Side-chain requirements of a minibinder for a Nocardioides oxidase family protein

The target, a pyridoxamine 5'-phosphate oxidase family protein from Nocardioides, has the sequence: MDPEQDVDTHPDRSPRRLTDLAPDDCWALLEGAVVGRVAWCGPDGPHVVPVNLAVSQRQVWFRTAAYSPLLGHCRAGAPVAIEADHLDVAHRSGWSVVVTGTAEAVDGAEVPEAARLLDTWAPGSRSGHVRVLAHLVTGRRLTQPTPRLPTTEENP

The starting binder, 70 residues long, has the sequence: SDYEKILKLVRELIKEVRKLLKEYEKTKDKEIAKEAKEKTKYAISLPFDDDELLEKLRKLYQKLSKIHNQ

Predicted structure:
């Protein structure tokens, strides 16, 4: 049996369409993400680690261990990037969102419930809450090419 | 095609979200609004770029986000 079916006129190997996401789309996608990555520059060069994310009022929150170098970086109010994505390898499609901003360690009552309720499986010292104040949010989507139908007249 | 299947799914999700919003307006049950918002975010995440459908989803997302803040 041949590969199941690509009954459309476009082969699976066709170039994907890459489109920019509107800011509201970026925030909707980021709010639905469970995990992302935090990137920052340390003394030994760039670092990136996975984190669980929460979004509240267009701020990105994550938790980290009290002794981590990441928390020390965030107490200094330094730049970070947050990345989240979903990629479908079989269909060569998906989306990615990057937030560039300033990280700030936050203690006590200033932490919103969404950040307090972040699922942390490891016990102990994940008491460090970090908020990222977004300076720029960008995102892209990869889709299969749409049929070239520039007007509705071709689709009565 | 796979793309047409995605658009059909998006249209179905929009219909479902609108029904959930009507139910929310009758009951004021925030769990219904939460379900509607999750379906809206899921629809936005699908691999399509139809401007008309995305604009409908953005409006739903904005409305549902305001309900969450109340």
């Amino acid at each position: 049996m041949d590969p199941e079916q690509d009954v459309d006129t476009h082969p699976d190997r066709s170039p994907r369409r890459l489109t920019d996401l509107a800011p509201d789309d970026c925030w909707a996608l980021l709010e639905g993400a469970v995990v992302g990555r935090v990137a920052w520059c340390g003394p030994d060069g760039p670092h990136v680690v996975p984190v669980n994310l929460a979004v509240s009022q267009r701020q990105v929150w994550f938790r980290t261990a009290a002794y981590s170098p990441l928390l020390g970086h965030c107490r200094a109010g330094a730049p970070v990037a947050i990345e989240a994505d979903h990629l479908d390898v079989a269909h060569r499609s998906g989306w990615s969102v990057v937030v560039t901003g300033t990280a700030e360690a936050v203690d006590g009552a200033e932490v919103p419930e969404a950040a307090r309720l972040l699922d942390t499986w490891a016990p102990g010292s994940r008491s460090g809450h970090v908020r990222v104040l977004a300076h720029l949010v960008t995102g892209r989507r990869l889709t299969q090419p749409t049929p070239r139908l520039p007007t509705t007249e071709e689709n009565p | 095609s796979d793309y047409e299947k995605i658009l059909k799914l998006v249209r179905e999700l929009i219909k479902e979200v609108r029904k959930l919003l009507k139910e929310y307006e009758k009951t004021k049950d925030k769990e219904i609004a939460k379900e509607a918002k999750e379906k809206t975010k899921y629809a936005i995440s699908l691999p399509f770029d139809d401007d008309e459908l995305l604009e409908k989803l953005r409006k739903l997302y904005q409305k549902l986000s305001k309900i969450h803040n109340q």

The site centers on a target helix carrying Asp24, Asp25, Ala28, Leu29 and Glu31, flanked by Arg17, Thr19 and Arg141 on strands. The binder meets it mainly with its second and third helices and the loop between them. Nothing here is measured: all structures and binding effects are computational predictions. Each step makes one or more swaps in the current lead, the best binder so far, and is judged against it.

The first step, L54M, changes a third-helix leucine that only grazes the target's Asp25 and Arg141. Predicted binding deteriorates, and the variant has no reliable placement on the target. Such faint contacts do not explain the loss, though flexible methionine may support the binder's own packing less well.

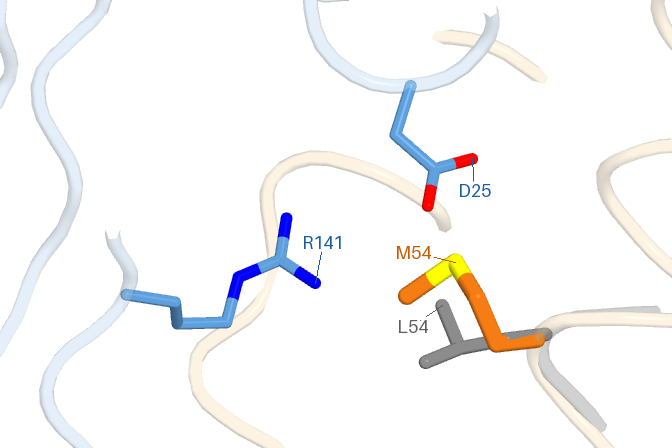
L54M beside the target's Asp25 and Arg141, with the old side chain gray, the new one orange and target residues blue. Each close-up shows one of several predicted models, with close polar atoms joined by dashes; some don't hold up in repeat predictions, and the text doesn't count them.

The next step combines F48Y, K59E and Q62R. The binder's loop residue Phe48 makes a backbone hydrogen bond to the target's Arg141, Lys59 has no lasting contact, and Gln62 hydrogen-bonds to the target's Asp24. The variant is predicted to be a much stronger binder and becomes the current lead. Arg62 packs against Asp24 and forms a salt bridge with it, Tyr48 merely brushes Arg141 and Thr143, and Glu59 stays out of contact. The binder's Lys41, Arg58 and Tyr61 gain packing on the target's Ala28, Ala22 and Trp27, respectively. The new charge pair is a plausible cause, but no single swap can be credited.

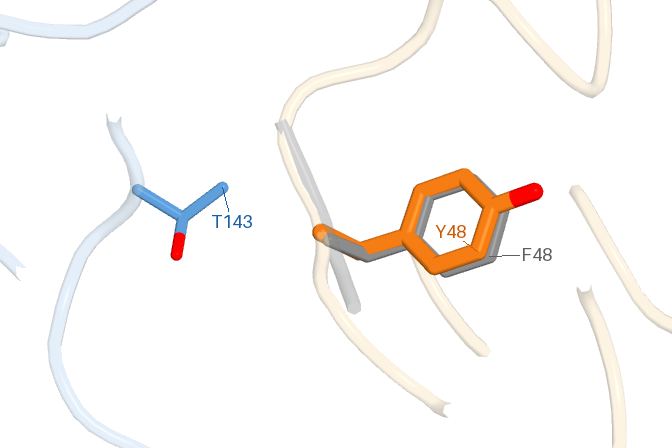
F48Y with the target's Thr143.

R58H replaces a third-helix arginine that lies against the target's Ala22, Asp24 and Asp25 and forms a salt bridge with Asp25. Introducing it sharply decreases predicted affinity, and no dependable complex emerges. Histidine, shorter and mostly uncharged, probably cannot serve this acidic patch.

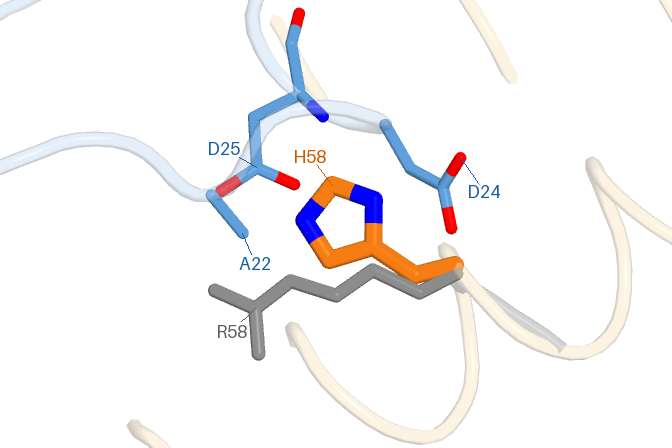
R58H laid onto the earlier design's pose, with the target's Ala22, Asp24 and Asp25.

K41P alters a second-helix lysine resting on the target's Ala28 and Glu31. Predicted binding deteriorates greatly, leaving the binder's position uncertain. Proline likely both removes that packing and distorts the helix.

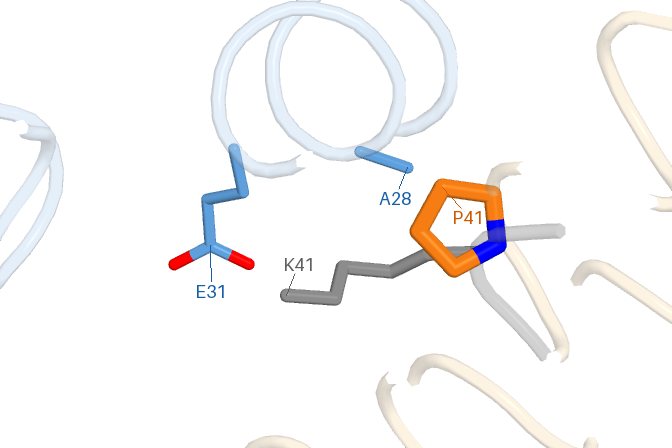
K41P with the target's Ala28 and Glu31.

N69D falls at the end of the third helix, where asparagine scarcely reaches the target's Gln57. The variant is a stronger binder in the prediction and becomes the current lead. Asp69 touches Gln57 just as lightly, while the binder's Arg58 loses its packing on Asp25 but keeps the salt bridge. These contacts do not account for the gain.

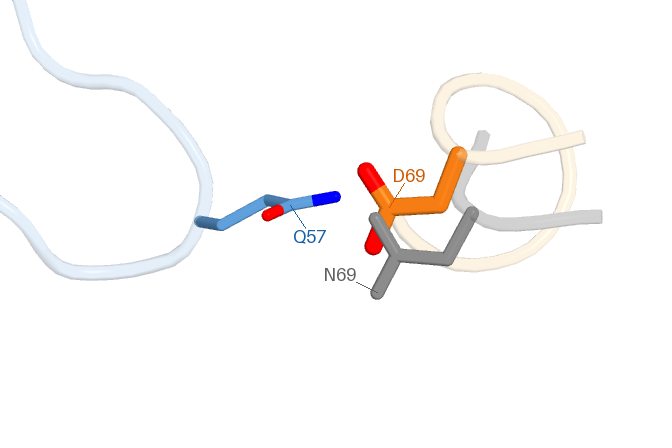
N69D with the target's Gln57.

D2E lengthens a first-helix aspartate that skims the target's His91. It leaves predicted affinity essentially unchanged and is not kept. Glu2 skims the target's Gln144 instead, and the binder's Lys41 loses packing on Glu31. A conservative change at the periphery would be expected to matter little.

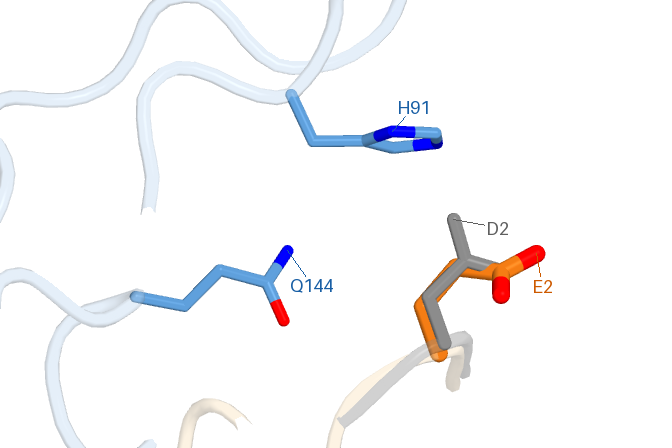
D2E with the target's His91 and Gln144.

K37Y replaces a second-helix lysine that forms a salt bridge with the target's Glu31. Computed binding remains comparable, and the current lead keeps its lysine. Tyr37 hydrogen-bonds to Glu31, suggesting that a neutral donor can stand in for the charge here.

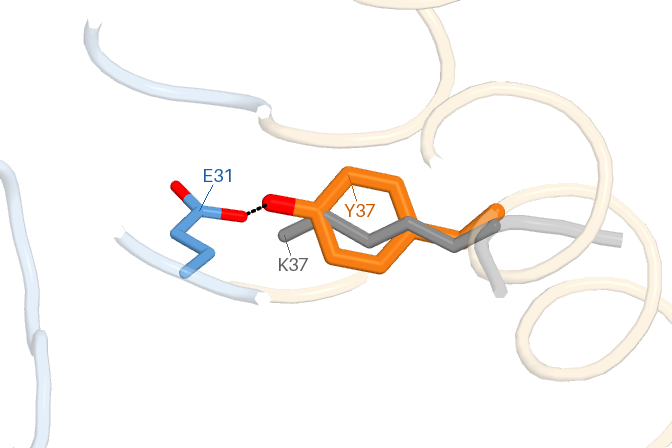
K37Y with the target's Glu31.

I44D changes a second-helix isoleucine that nestles against the target's Asp25, Ala28 and Leu29 and makes a backbone hydrogen bond to Arg141. The variant is predicted to be a far weaker binder, with no trustworthy binding mode. Aspartate presumably forfeits the hydrophobic packing and brings a negative charge next to Asp25.

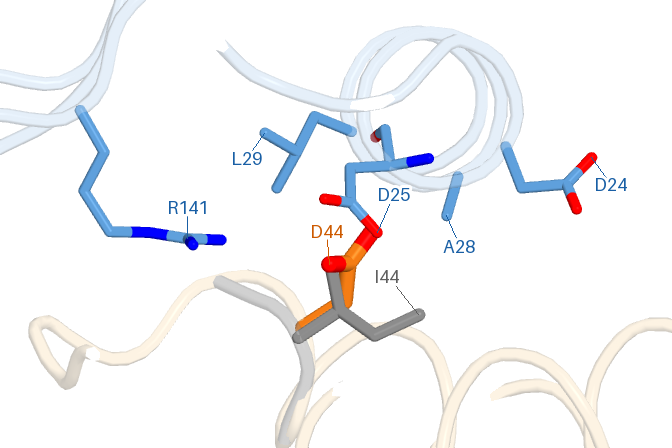
I44D laid onto the earlier design's pose, with the target's Asp24, Asp25, Ala28, Leu29 and Arg141.

The following step joins K37Y, S45F and L54D. The binder's Lys37 pairs with the target's Glu31, Ser45 lightly touches Leu29 and Trp95, and Leu54 grazes Arg141. Together the swaps greatly decrease predicted affinity, and the binder finds no settled position. Since K37Y alone is tolerated, suspicion falls on crowding by Phe45 or the new charge at Asp54, but the two cannot be separated.

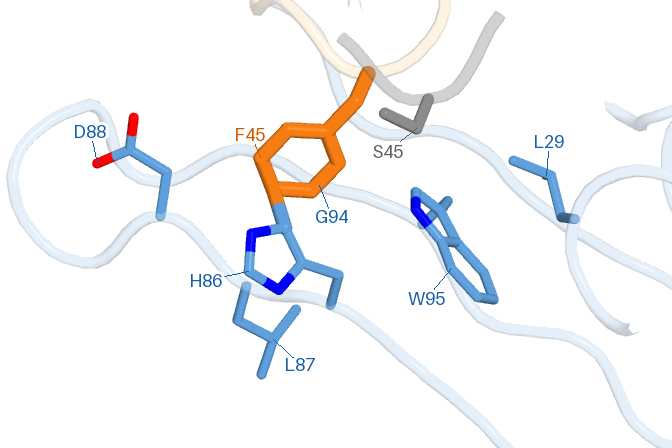
S45F with the target's Leu29, His86, Leu87, Asp88, Gly94 and Trp95.

K41S shortens the binder's Lys41, which in the current lead packs on the target's Ala28 and Glu31 and also forms a salt bridge with Glu31. Modelled binding deteriorates severely, and no reliable arrangement is found. Serine is probably too small to cover this stretch of the target helix.

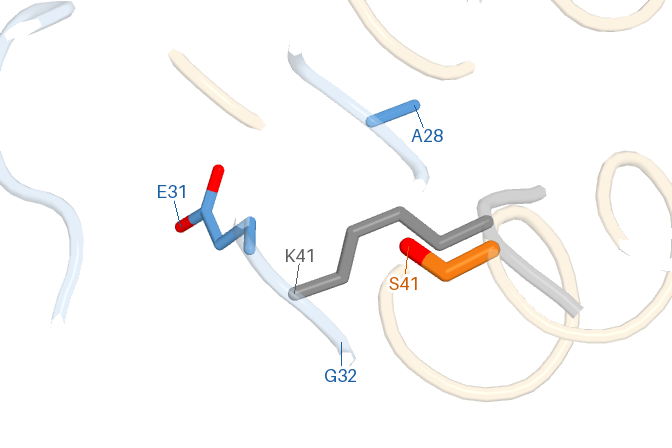
K41S with the target's Ala28, Glu31 and Gly32.

I44Y puts an aromatic ring in place of the isoleucine seated on the target's Asp25, Ala28 and Leu29, beside Arg141. The variant is a much weaker binder by prediction and lacks a well-defined placement. Taken with I44D, this suggests a snug space that needs a side chain both nonpolar and compact.

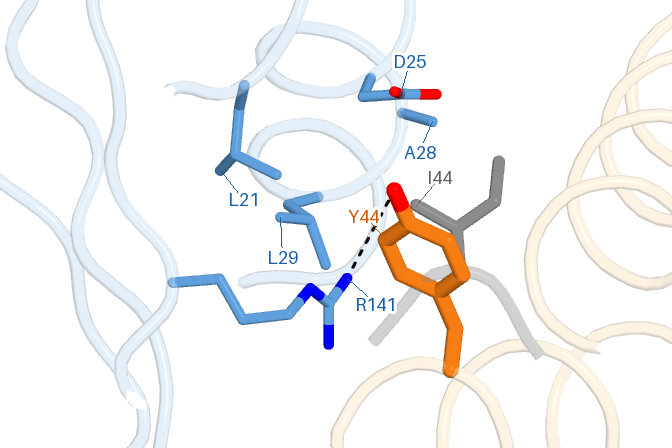
I44Y with the target's Leu21, Asp25, Ala28, Leu29 and Arg141.

L54I exchanges the leucine grazing the target's Arg141 for its isomer. Introducing it decreases computed affinity by a wide margin, again without a credible complex. The contacts offer no explanation, but with methionine also disfavored, leucine's particular shape may matter for packing the binder's helices.

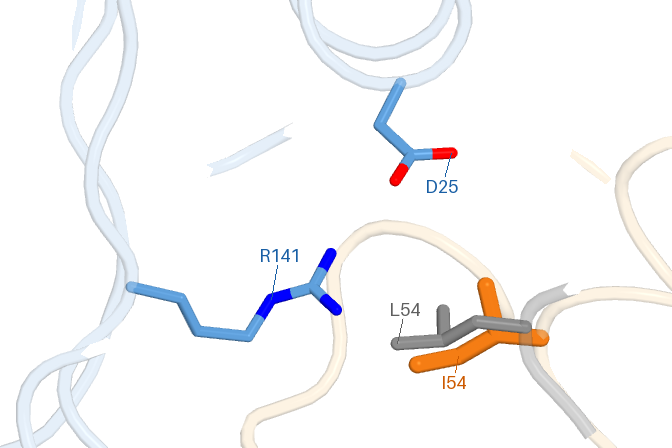
L54I with the target's Asp25 and Arg141.

K37E, K41Y and Y61H then enter together. Both binder lysines form salt bridges with the target's Glu31, and Lys41 also packs on it and on Ala28. The binder's Tyr61 covers Asp24, Trp27, Ala28 and Glu31 and hydrogen-bonds to Glu31. Predicted binding deteriorates. Glu37 makes no lasting contact, Tyr41 lies over Ala28, Glu31 and Gly32, and His61 packs only on Ala28, although both rings hydrogen-bond to Glu31. The binder's Ile44, Arg58 and Arg62 each lose some packing, while its Pro47 gains the target's Ser93. Charge repulsion at position 37 and the smaller ring at 61 may both contribute, but neither is isolated.

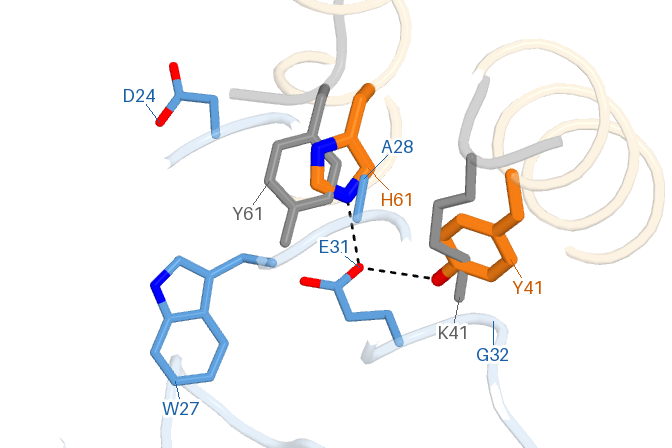
Y61H and K41Y with the target's Asp24, Trp27, Ala28, Glu31 and Gly32.

K41I again replaces the lysine that packs on the target's Ala28 and Glu31 and pairs with the Glu31 charge. The variant is predicted to be a stronger binder and becomes the current lead. Ile41 keeps both packing contacts without the salt bridge, while the binder's Tyr61 loses packing on Asp24 and Glu31. Read alongside serine and proline, this suggests that the position needs nonpolar bulk on an intact helix more than it needs charge.

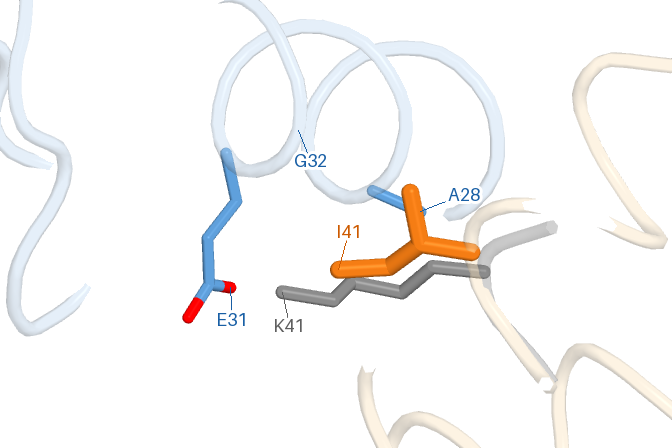
K41I with the target's Ala28, Glu31 and Gly32.

Another step combines D2G, K37Y and L46M. The binder's Asp2 skims the target's Gln144, Lys37 packs on Glu31 and forms a salt bridge with it, and Leu46 in the loop brushes Arg141. The swaps sharply decrease predicted affinity. Gly2 loses contact, Met46 still brushes Arg141, and Tyr37 packs on Glu31 without bonding to it. The binder's Tyr61 also loses its hydrogen bond to Glu31. Lys37 may matter more once Lys41 is gone, although the other two swaps could equally be responsible.

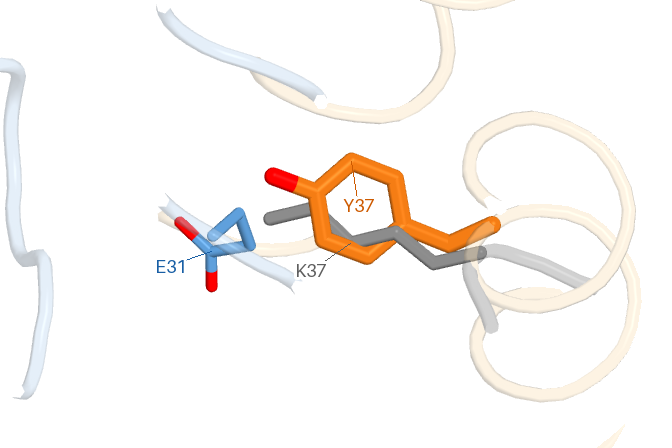
K37Y with the target's Glu31.

D2I, Y3K and L54I are next made together. The binder's Asp2 skims the target's Gln144, Tyr3 rests on Pro147, and Leu54 now packs on Arg141. Predicted binding deteriorates greatly. Ile2 brushes His91 and Gln144, Lys3 packs on Gln144 and Pro145 and hydrogen-bonds to their backbone, and Ile54 only grazes Asp25 and Arg141. The binder's Asp49 loses packing on Thr19, and its Arg58 on Ala22 and Asp24. L54I, costly on its own earlier, could suffice to explain the result.

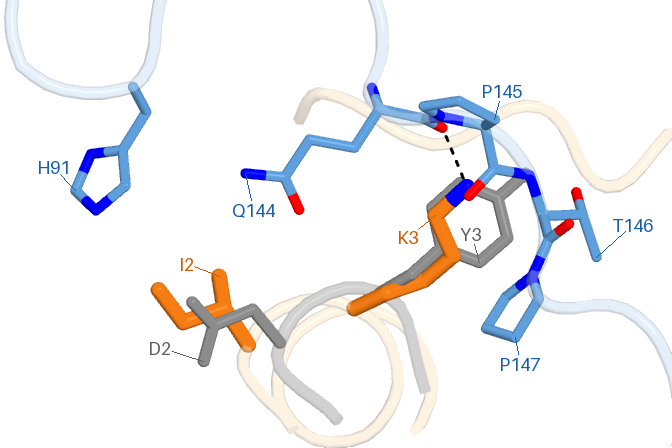
Y3K and D2I with the target's His91, Gln144, Pro145, Thr146 and Pro147.

The best design overall carries K41I, F48Y, K59E, Q62R and N69D. It is predicted to bind far better than the start, with a confidently modelled interface, and its sequence is: SDYEKILKLVRELIKEVRKLLKEYEKTKDKEIAKEAKEKTIYAISLPYDDDELLEKLRELYRKLSKIHDQ

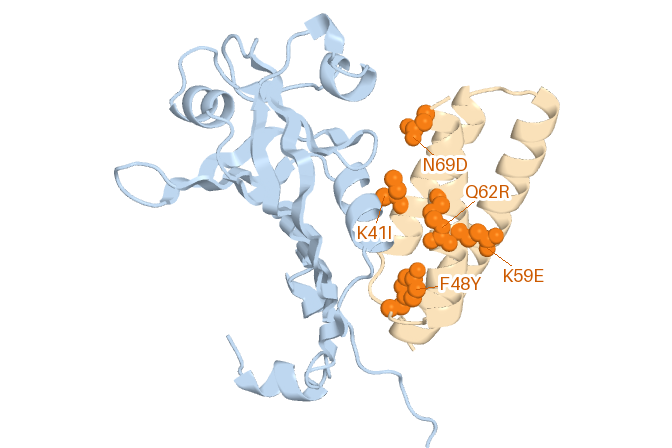
The whole final complex, with the target pale blue, the binder pale orange and side chains that differ from the start as orange spheres.

For this target, the predictions favor a compact nonpolar center with charged partners around it. Isoleucines at binder positions 41 and 44 cover the target's Ala28, with Ile44 also reaching Leu29 and bonding through the backbone to Arg141. Arginines at binder positions 58 and 62 pair with the target's Asp25 and Asp24, though only Arg58 is tested alone. The binder's Lys37 and Tyr61 engage the target's Glu31, and Tyr61 also lies against Trp27. At the edges, the binder's Asp49 pairs with Arg17 and its Tyr3 rests on Pro147, while Leu54 and Asp69 are preferred for reasons the contacts leave unclear. The predictions argue against serine or proline at binder position 41, an acidic or bulky aromatic residue at 44, histidine at 58, and even conservative replacement of Leu54.